Mutating a nanobody against a DUF1799 protein

The target is a DUF1799 domain-containing protein from Ascidiaceihabitans: MIVWAEHIPAFHAFLAVCGQWRAFEVDGRIVPIALDYTAARAGLKLAGIKIKPKVWADLQTIELAALKAMREKLK

The starting nanobody, numbered sequentially along its chain, is: QVQLVESGGGPVEAGGSLRLSCAASGRTDSIHAMAWFRQAPGKEREFLSVLLLEYNIISIADSVKGRFTMSRDPAKITVYLQMNGLKPEDTAVYYCAALRSPNYYGAVKPERYDDWGQGTQVTVSS

A model of the two together, with the target as the first chain:
Amino acid sequence: MIVWAEHIPAFHAFLAVCGQWRAFEVDGRIVPIALDYTAARAGLKLAGIKIKPKVWADLQTIELAALKAMREKLK
Amino acid sequence: QVQLVESGGGPVEAGGSLRLSCAASGRTDSIHAMAWFRQAPGKEREFLSVLLLEYNIISIADSVKGRFTMSRDPAKITVYLQMNGLKPEDTAVYYCAALRSPNYYGAVKPERYDDWGQGTQVTVSS
């Protein structure tokens, strides 16, 4: 379990976009591979959330943690 | 129907520590996030921390980072709030809440949460 409270702006952005996963099917299982950045950017823009490059980098760190957790559940 | 029961509150001297627990029961398979909030007298409920169960991600509010830590018991839907370095301004009723939607948008806001415990009083004396 990962704690990254010092990245609150990135966490808020993640909450806005965390349903937008790109995935493909392997052996009957849906494997997420990344956030859909086009859909995520559109969602952030529509929600009025502006993020600086540092916050975007932190969001990608959150993305990787979420992917790890989702993939571990597939096992 | 999800029931939440907080425990572990009480009086504590400044600088001390407490560990709060929140045990969930009932339809716990419907829970997607669990969060801690607090409400001091005359104030609105304040977000403290949240666990996103799908992602195993915990976020802690900046106001308490470094002093408060959230954790979970994976065998049960039980979450903990470890509170260290307590100050008189931490005096409040502490609430556990559960989100029954897989849509986490706004999960730091109390109005997003479906189920609430009764709360446990934490009183920090100087």
């Amino acid at each position: 379990m990962i704690v990254w409270a010092e990245h609150i702006p990135a966490f808020h952005a993640f909450l806005a976009v965390c349903g937008q996963w790109r995935a493909f099917e392997v052996d009957g299982r849906i494997v997420p591979i990344a956030l859909d950045y086009t859909a995520a950017r559109a969602g952030l823009k529509l929600a009025g959330i502006k993020i600086k490059p540092k916050v975007w980098a932190d969001l990608q760190t959150i993305e990787l943690a979420a992917l790890k957790a989702m993939r571990e559940k597939l096992k | 129907q999800v029931q939440l029961v907080e425990s572990g509150g009480g009086p504590v001297e400044a600088g001390g520590s407490l560990r709060l627990s929140c045990a969930a029961s009932g339809r716990t398979d419907s829970i997607h996030a669990m969060a801690w909030f607090r409400q001091a007298p005359g104030k609105e409920r304040e977000f403290l921390s949240v666990l996103l169960l799908e992602y195993n991600i915990i976020s802690i509010a900046d106001s308490v980072k470094g002093r408060f830590t959230m954790s979970r018991d994976p065998a049960k839907i039980t979450v903990y709030l470890q509170m260290n370095g307590l100050k008189p301004e931490d005096t409040a009723v502490y609430y556990c809440a559960a989100l029954r939607s897989p849509n986490y948008y706004g999960a730091v806001k109390p109005e997003r949460y479906d189920d609430w415990g009764q709360g446990t009083q934490v009183t920090v004396s100087s």

All structures and outcomes here are computed predictions, and none has been measured.

The starting nanobody is the first template, and the first mutant makes Y55H in CDR2 and V108I in CDR3. Y55 lies against the target's F14, C18, W21, A66 and M70, hydrogen bonding to W21 and the C18 backbone, while V108 touches target F11 and H12. Predicted affinity decreases sharply, and the model finds no reliable pose. Histidine may be too small and polar for this hydrophobic pocket, though V108I could also contribute.

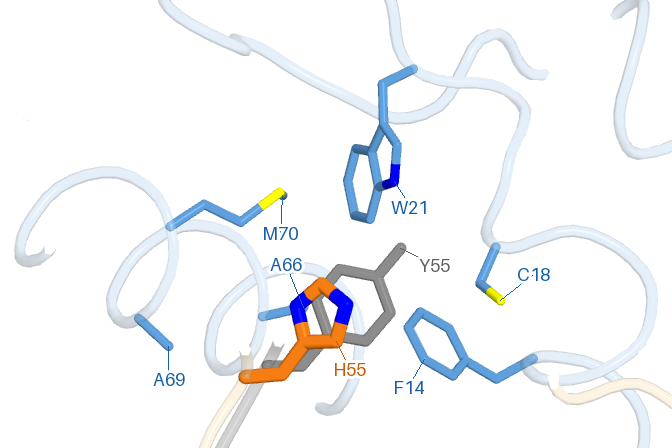
Y55H overlaid on the template pose near target F14, C18 and W21, with the old side chain gray, the new one orange and target residues blue. Each close-up shows one of several predicted models, with close polar atoms joined by dashes; some don't hold up in repeat predictions, and the text doesn't count them.

Y105S and A107G both fall in CDR3. Y105 touches target A16 and shares a backbone hydrogen bond with L15, which A107 also contacts. The mutant is predicted to bind worse, and its placement is uncertain. Both mutations remove nonpolar surface, and glycine may loosen the loop.

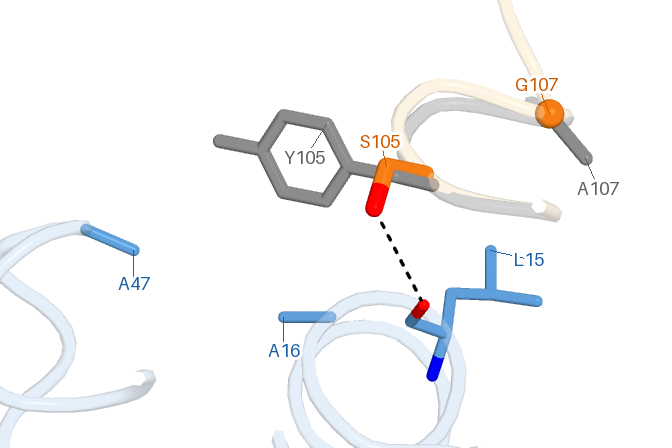
Y105S and A107G beside target L15 and A16.

Y55D returns to the pocket around target F14 and W21, paired with S59L at a CDR2 serine touching target F11. This is a poorer predicted binder, with no dependable pose. Burying a carboxylate among hydrophobic residues is costly, which makes aspartate the likelier cause.

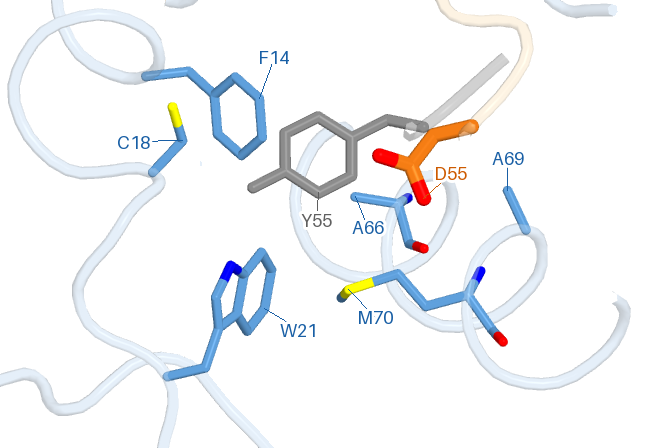
Y55D overlaid on the template pose near target F14, W21 and M70.

Y55I changes the same pocket residue, alongside L51M, where the leucine has no steady target contact. The mutant is much less likely to bind, by the model, which cannot place it confidently. Isoleucine is hydrophobic, but its short, branched shape may be a poor substitute for a flat ring.

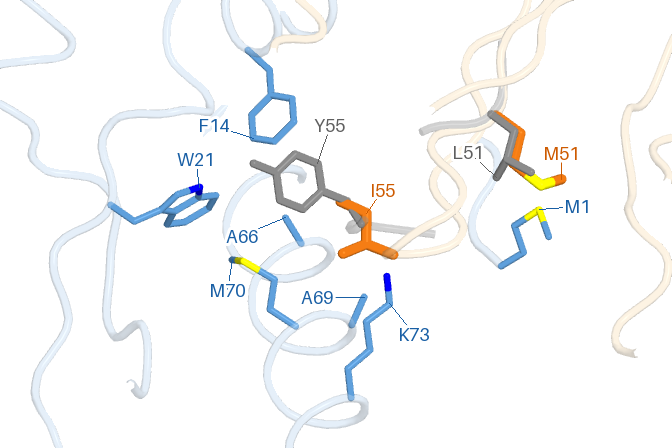
Y55I and L51M overlaid on the template pose, with target F14, W21 and M70.

L52P and L53W alter neighbors in CDR2. L52 rests against target F11, F14 and L15, and L53 makes a backbone hydrogen bond to target K73. The pair is predicted to be severely damaging, and no clear pose emerges. Proline could distort the loop, while tryptophan could crowd it.

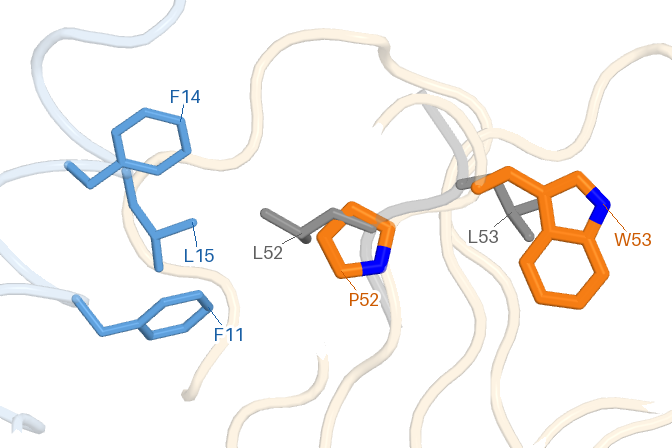
L52P and L53W overlaid on the template pose near target F11, F14 and L15.

E54Q neutralizes a residue whose backbone bonds to target K73, and S59L again replaces the serine beside target F11. Predicted affinity is about unchanged, and the template stays. Q54 keeps the backbone bond, and L59 touches target A5 as well as F11. The binder's K65 gains a salt bridge to target E6, but its I58 loses a backbone bond to I2, so gains and losses may cancel. Leucine appears tolerable at 59, which strengthens the earlier suspicion of Y55D.

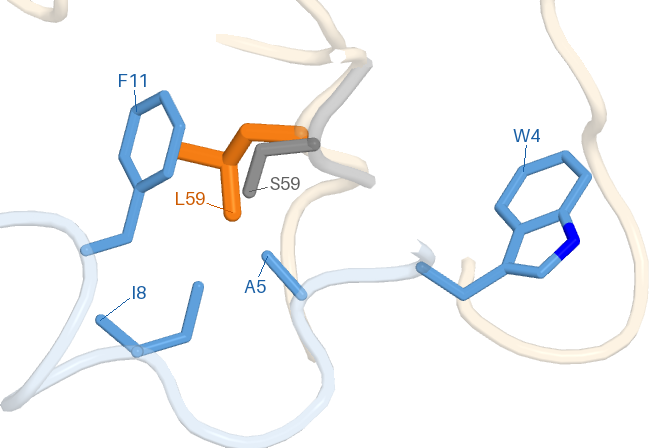
S59L near target W4, A5 and F11.

L53R comes with I57V. L53 bonds through its backbone to target K73, and I57 nestles among target W4, F11, F14 and A66. The mutant is predicted to bind far worse and has no trustworthy pose. Valine may leave a cavity, or arginine may be repelled by K73.

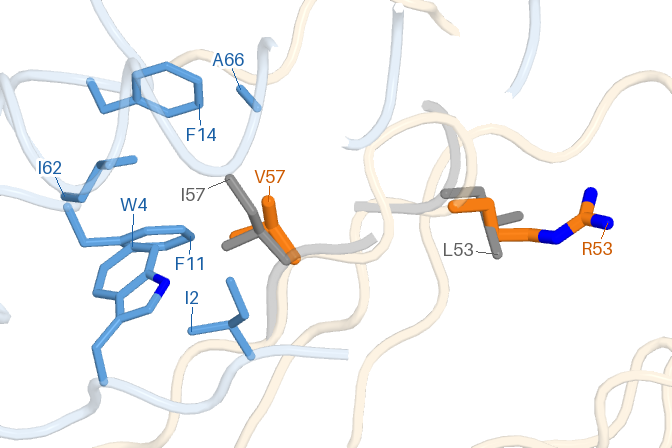
I57V and L53R overlaid on the template pose, with target W4, F11, F14 and A66.

E54L replaces the glutamate bonded to target K73, and Y55F removes the hydroxyl from the ring in the F14 and W21 pocket. Predicted affinity increases, and this mutant becomes the template. F55 keeps the tyrosine's nonpolar contacts without its hydrogen bonds, while L54 grazes target A69, M70 and K73. A more hydrophobic loop plausibly suits this surface, although neither mutation can take the credit alone.

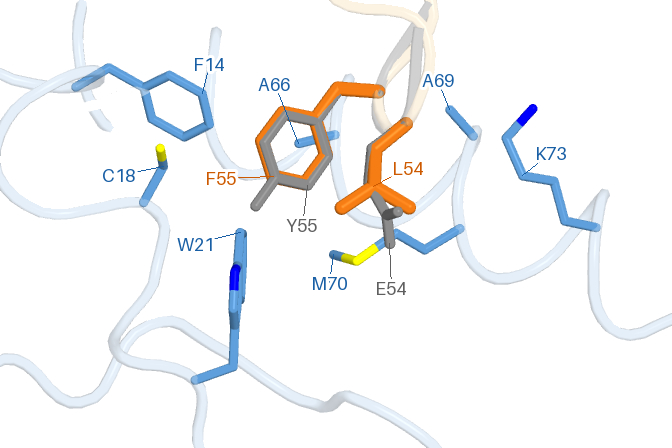
Y55F and E54L among target F14, W21, A69, M70 and K73.

F55M swaps the pocket ring for a flexible chain, and G106R replaces a CDR3 glycine that just brushes target L15. The result is a much poorer predicted binder that the model cannot position reliably. Methionine may fill the pocket less well, and arginine may not fit where glycine sat.

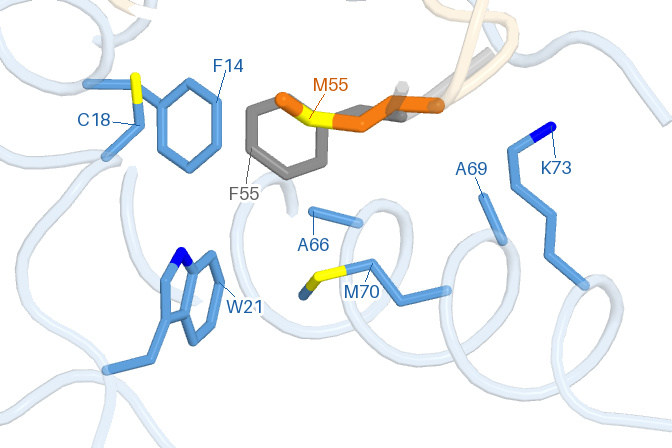
F55M overlaid on the template pose near target F14, W21 and M70.

Y104R and V108I change CDR3 residues touching the target, the first at C18 and the second at F11 and H12. Predicted affinity decreases steeply, leaving no convincing pose. Putting a charge in place of the ring beside C18 is a plausible cause, but V108I has now appeared in two damaging pairs.

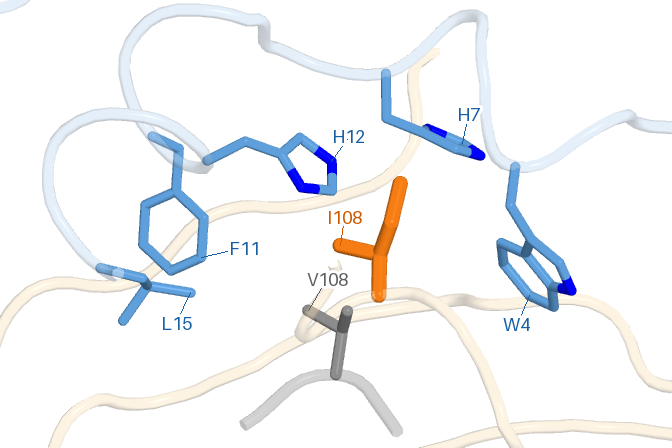
V108I near target F11, H12 and L15.

V50D and L52F alter CDR2 residues that both touch target F11, with L52 also reaching L15. By the model, this mutant is far less likely to bind, and its pose is unresolved. Aspartate brings charge to a nonpolar patch, and phenylalanine may be too bulky there.

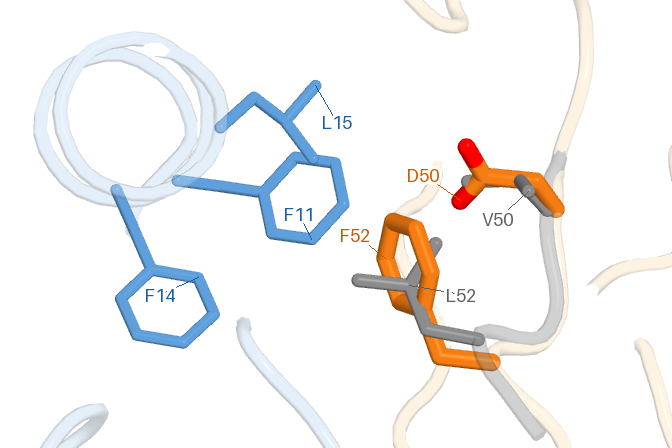
L52F and V50D overlaid on the template pose near target F11, F14 and L15.

N56G replaces a CDR2 residue in light contact with target M1, I2 and A69, while S59N changes the serine beside target F11. These mutations are predicted to be very damaging, with no settled pose. The modest original contacts do not explain so large an effect, though glycine might make the loop too flexible.

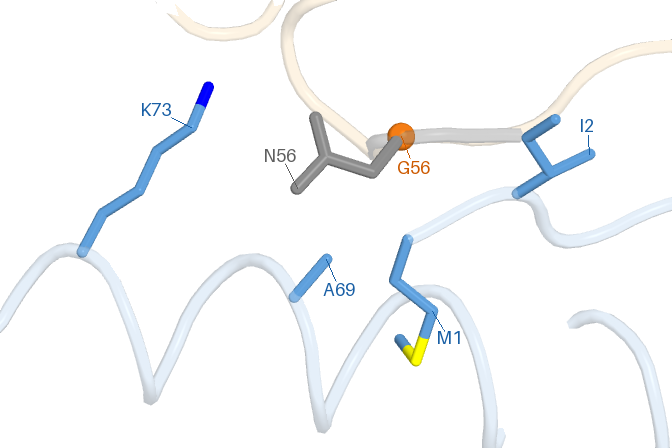
N56G near target M1, I2 and A69.

F55Y restores the original pocket tyrosine, and G106I enlarges the glycine next to target L15. The mutant is predicted to bind much worse and cannot be placed with confidence. Since the starting design accommodates tyrosine, suspicion falls mainly on G106I. Together with G106R, it suggests that this position has little room or needs glycine's backbone freedom.

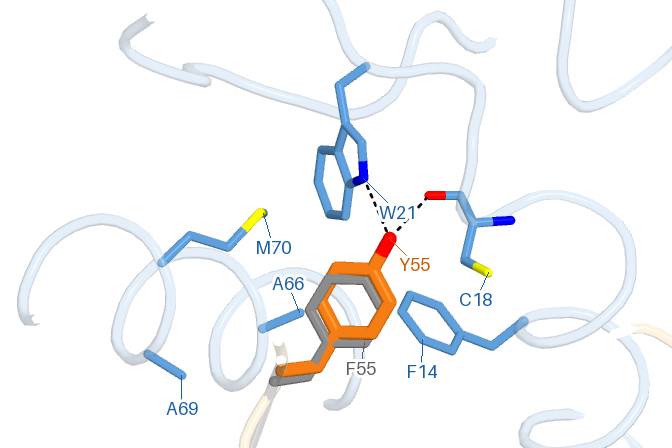
F55Y near target F14, C18 and W21.

H32K changes a CDR1 residue with no steady target contact, and V108L changes the valine against target F11 and H12. This is a better predicted binder and becomes the template. K32 still makes no steady contact, while L108 lightly touches target E6, F11, H12 and L15. The binder's S59 gains a hydrogen bond to the target's W4 backbone, although its V50 and A107 lose contacts. Leucine, branching farther from the backbone than valine or isoleucine, may fit better, but an indirect effect of K32 is possible.

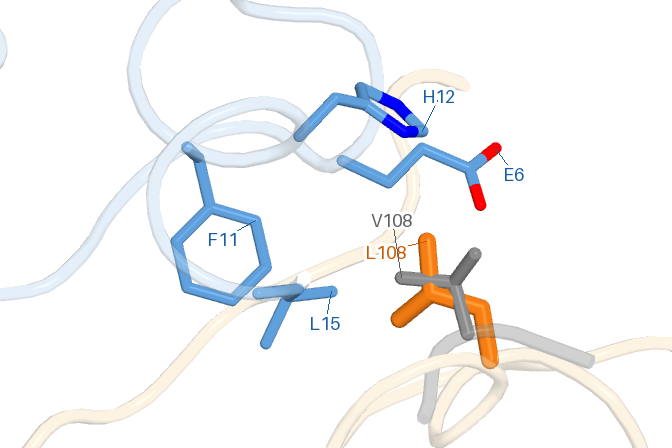
V108L near target E6, F11, H12 and L15.

S59M replaces the serine that now bonds to target W4 and touches F11, and Y105I replaces the ring against target A16. The pair is predicted to be advantageous, and both mutations join the template. M59 gives up the hydrogen bond but touches target V3 and F11, and I105 keeps the A16 contact. The binder's N56 and I58 gain backbone hydrogen bonds to target M1. Added nonpolar contact and closer pairing with the target's first strand may explain the gain.

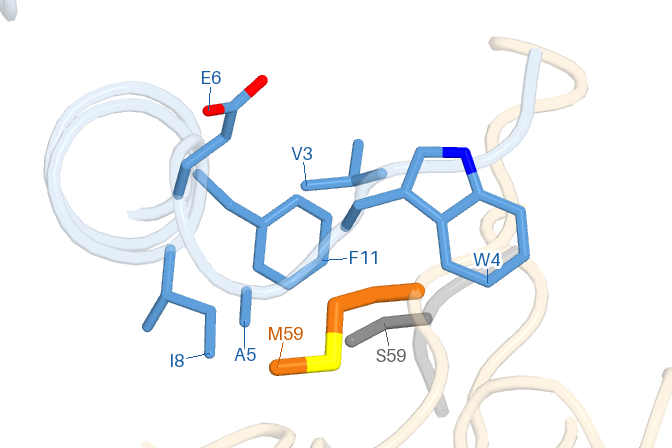
S59M near target V3, W4 and F11.

L52V shortens the leucine against target F11, F14 and L15, and N56S changes a residue bonded through its backbone to target M1. Predicted affinity decreases. S56 keeps that bond, whereas V52 loses F14 and only skims F11 and L15. Valine's shorter reach is therefore the likelier explanation.

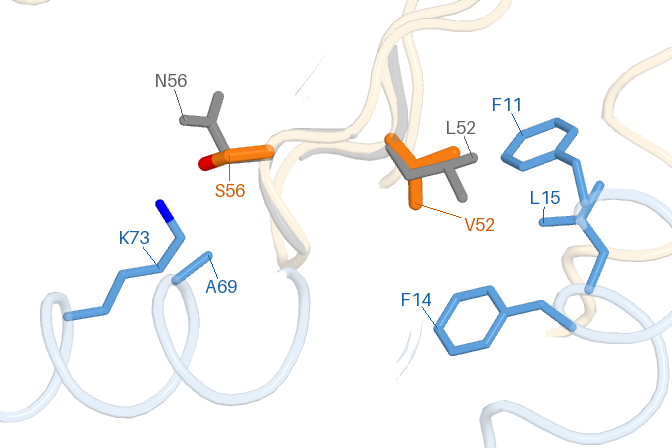
L52V and N56S with target F11, F14, L15 and K73.

L53Y changes the residue bonded to target K73, and F55L changes the ring in the F14 and W21 pocket. The mutant is much less likely to bind, by the model, and yields no firm pose. Leucine may be another inadequate replacement for the ring, although extra bulk at 53 could also matter.

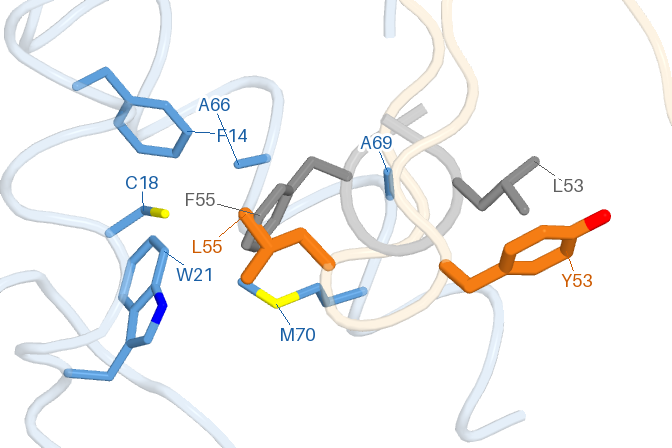
F55L and L53Y overlaid on the template pose near target F14, W21 and M70.

L53E and F55V revisit those positions, one beside target K73 and the other in the pocket. The mutant is predicted to bind far worse. E53 keeps the backbone bond and adds a salt bridge to K73, but V55 no longer reaches target C18 or W21, and the binder's L52 loses F14 and L15. The new charge pair apparently cannot compensate for the lost hydrophobic contact.

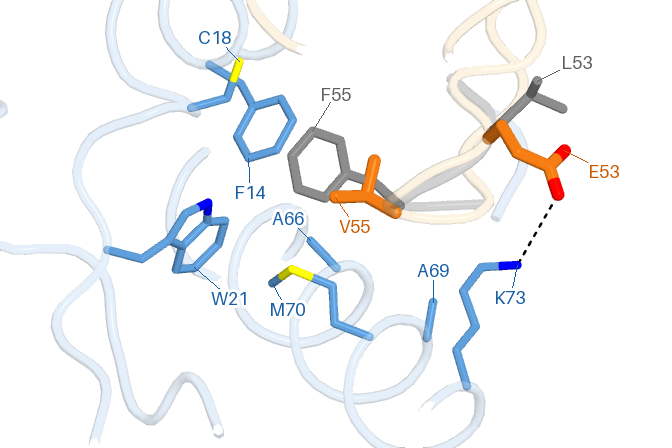
F55V and L53E near target C18, W21 and K73.

F55A cuts the pocket residue down to a methyl group, and I105L rearranges the side chain touching target A16. Predicted affinity decreases greatly, and no credible pose remains. An emptied pocket seems a likelier cause than the conservative change at 105.

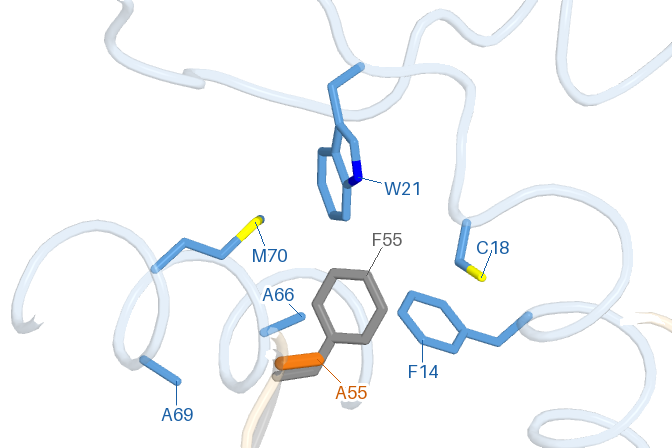
F55A overlaid on the template pose near target F14, W21 and M70.

The best design carries H32K, E54L, Y55F, S59M, Y105I and V108L. It is a far better predicted binder than the start, with an interface modelled at moderate confidence. Its sequence is: QVQLVESGGGPVEAGGSLRLSCAASGRTDSIKAMAWFRQAPGKEREFLSVLLLLFNIIMIADSVKGRFTMSRDPAKITVYLQMNGLKPEDTAVYYCAALRSPNYIGALKPERYDDWGQGTQVTVSS

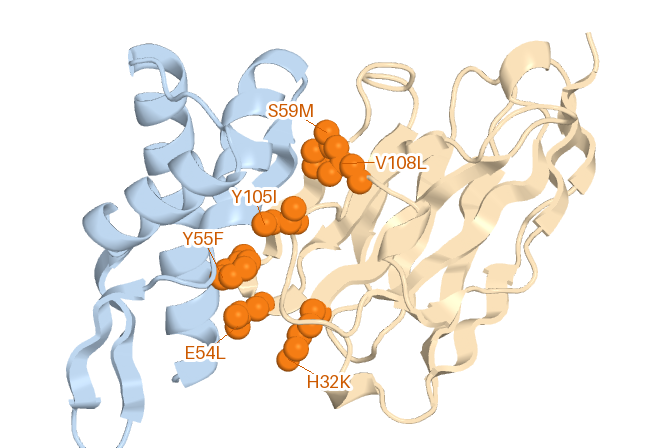
The final complex, with the target pale blue, the nanobody pale orange and the side chains that differ from the start as orange spheres.

Against this target, the predictions favor a largely hydrophobic CDR2. Position 55 does best with phenylalanine or tyrosine in the pocket formed by target F14, C18, W21, A66 and M70. Around target F11, the favored binder residues are V50, L52, I57 and M59. L54 lies along target M70 and K73, while the backbones of the binder's N56 and I58 pair with the target's first strand. In CDR3, the predictions favor Y104 by target C18, isoleucine at 105 by A16, glycine at 106 and leucine at 108 by H12.

The changes to avoid appear to be losing the ring at 55, shortening 52 or 57, enlarging 106 and putting charge against the nonpolar patches. Every mutant that replaces L53 also fares poorly. Because the mutations all come in pairs, these preferences are inferences, best supported where the same pattern recurs, as it does at position 55.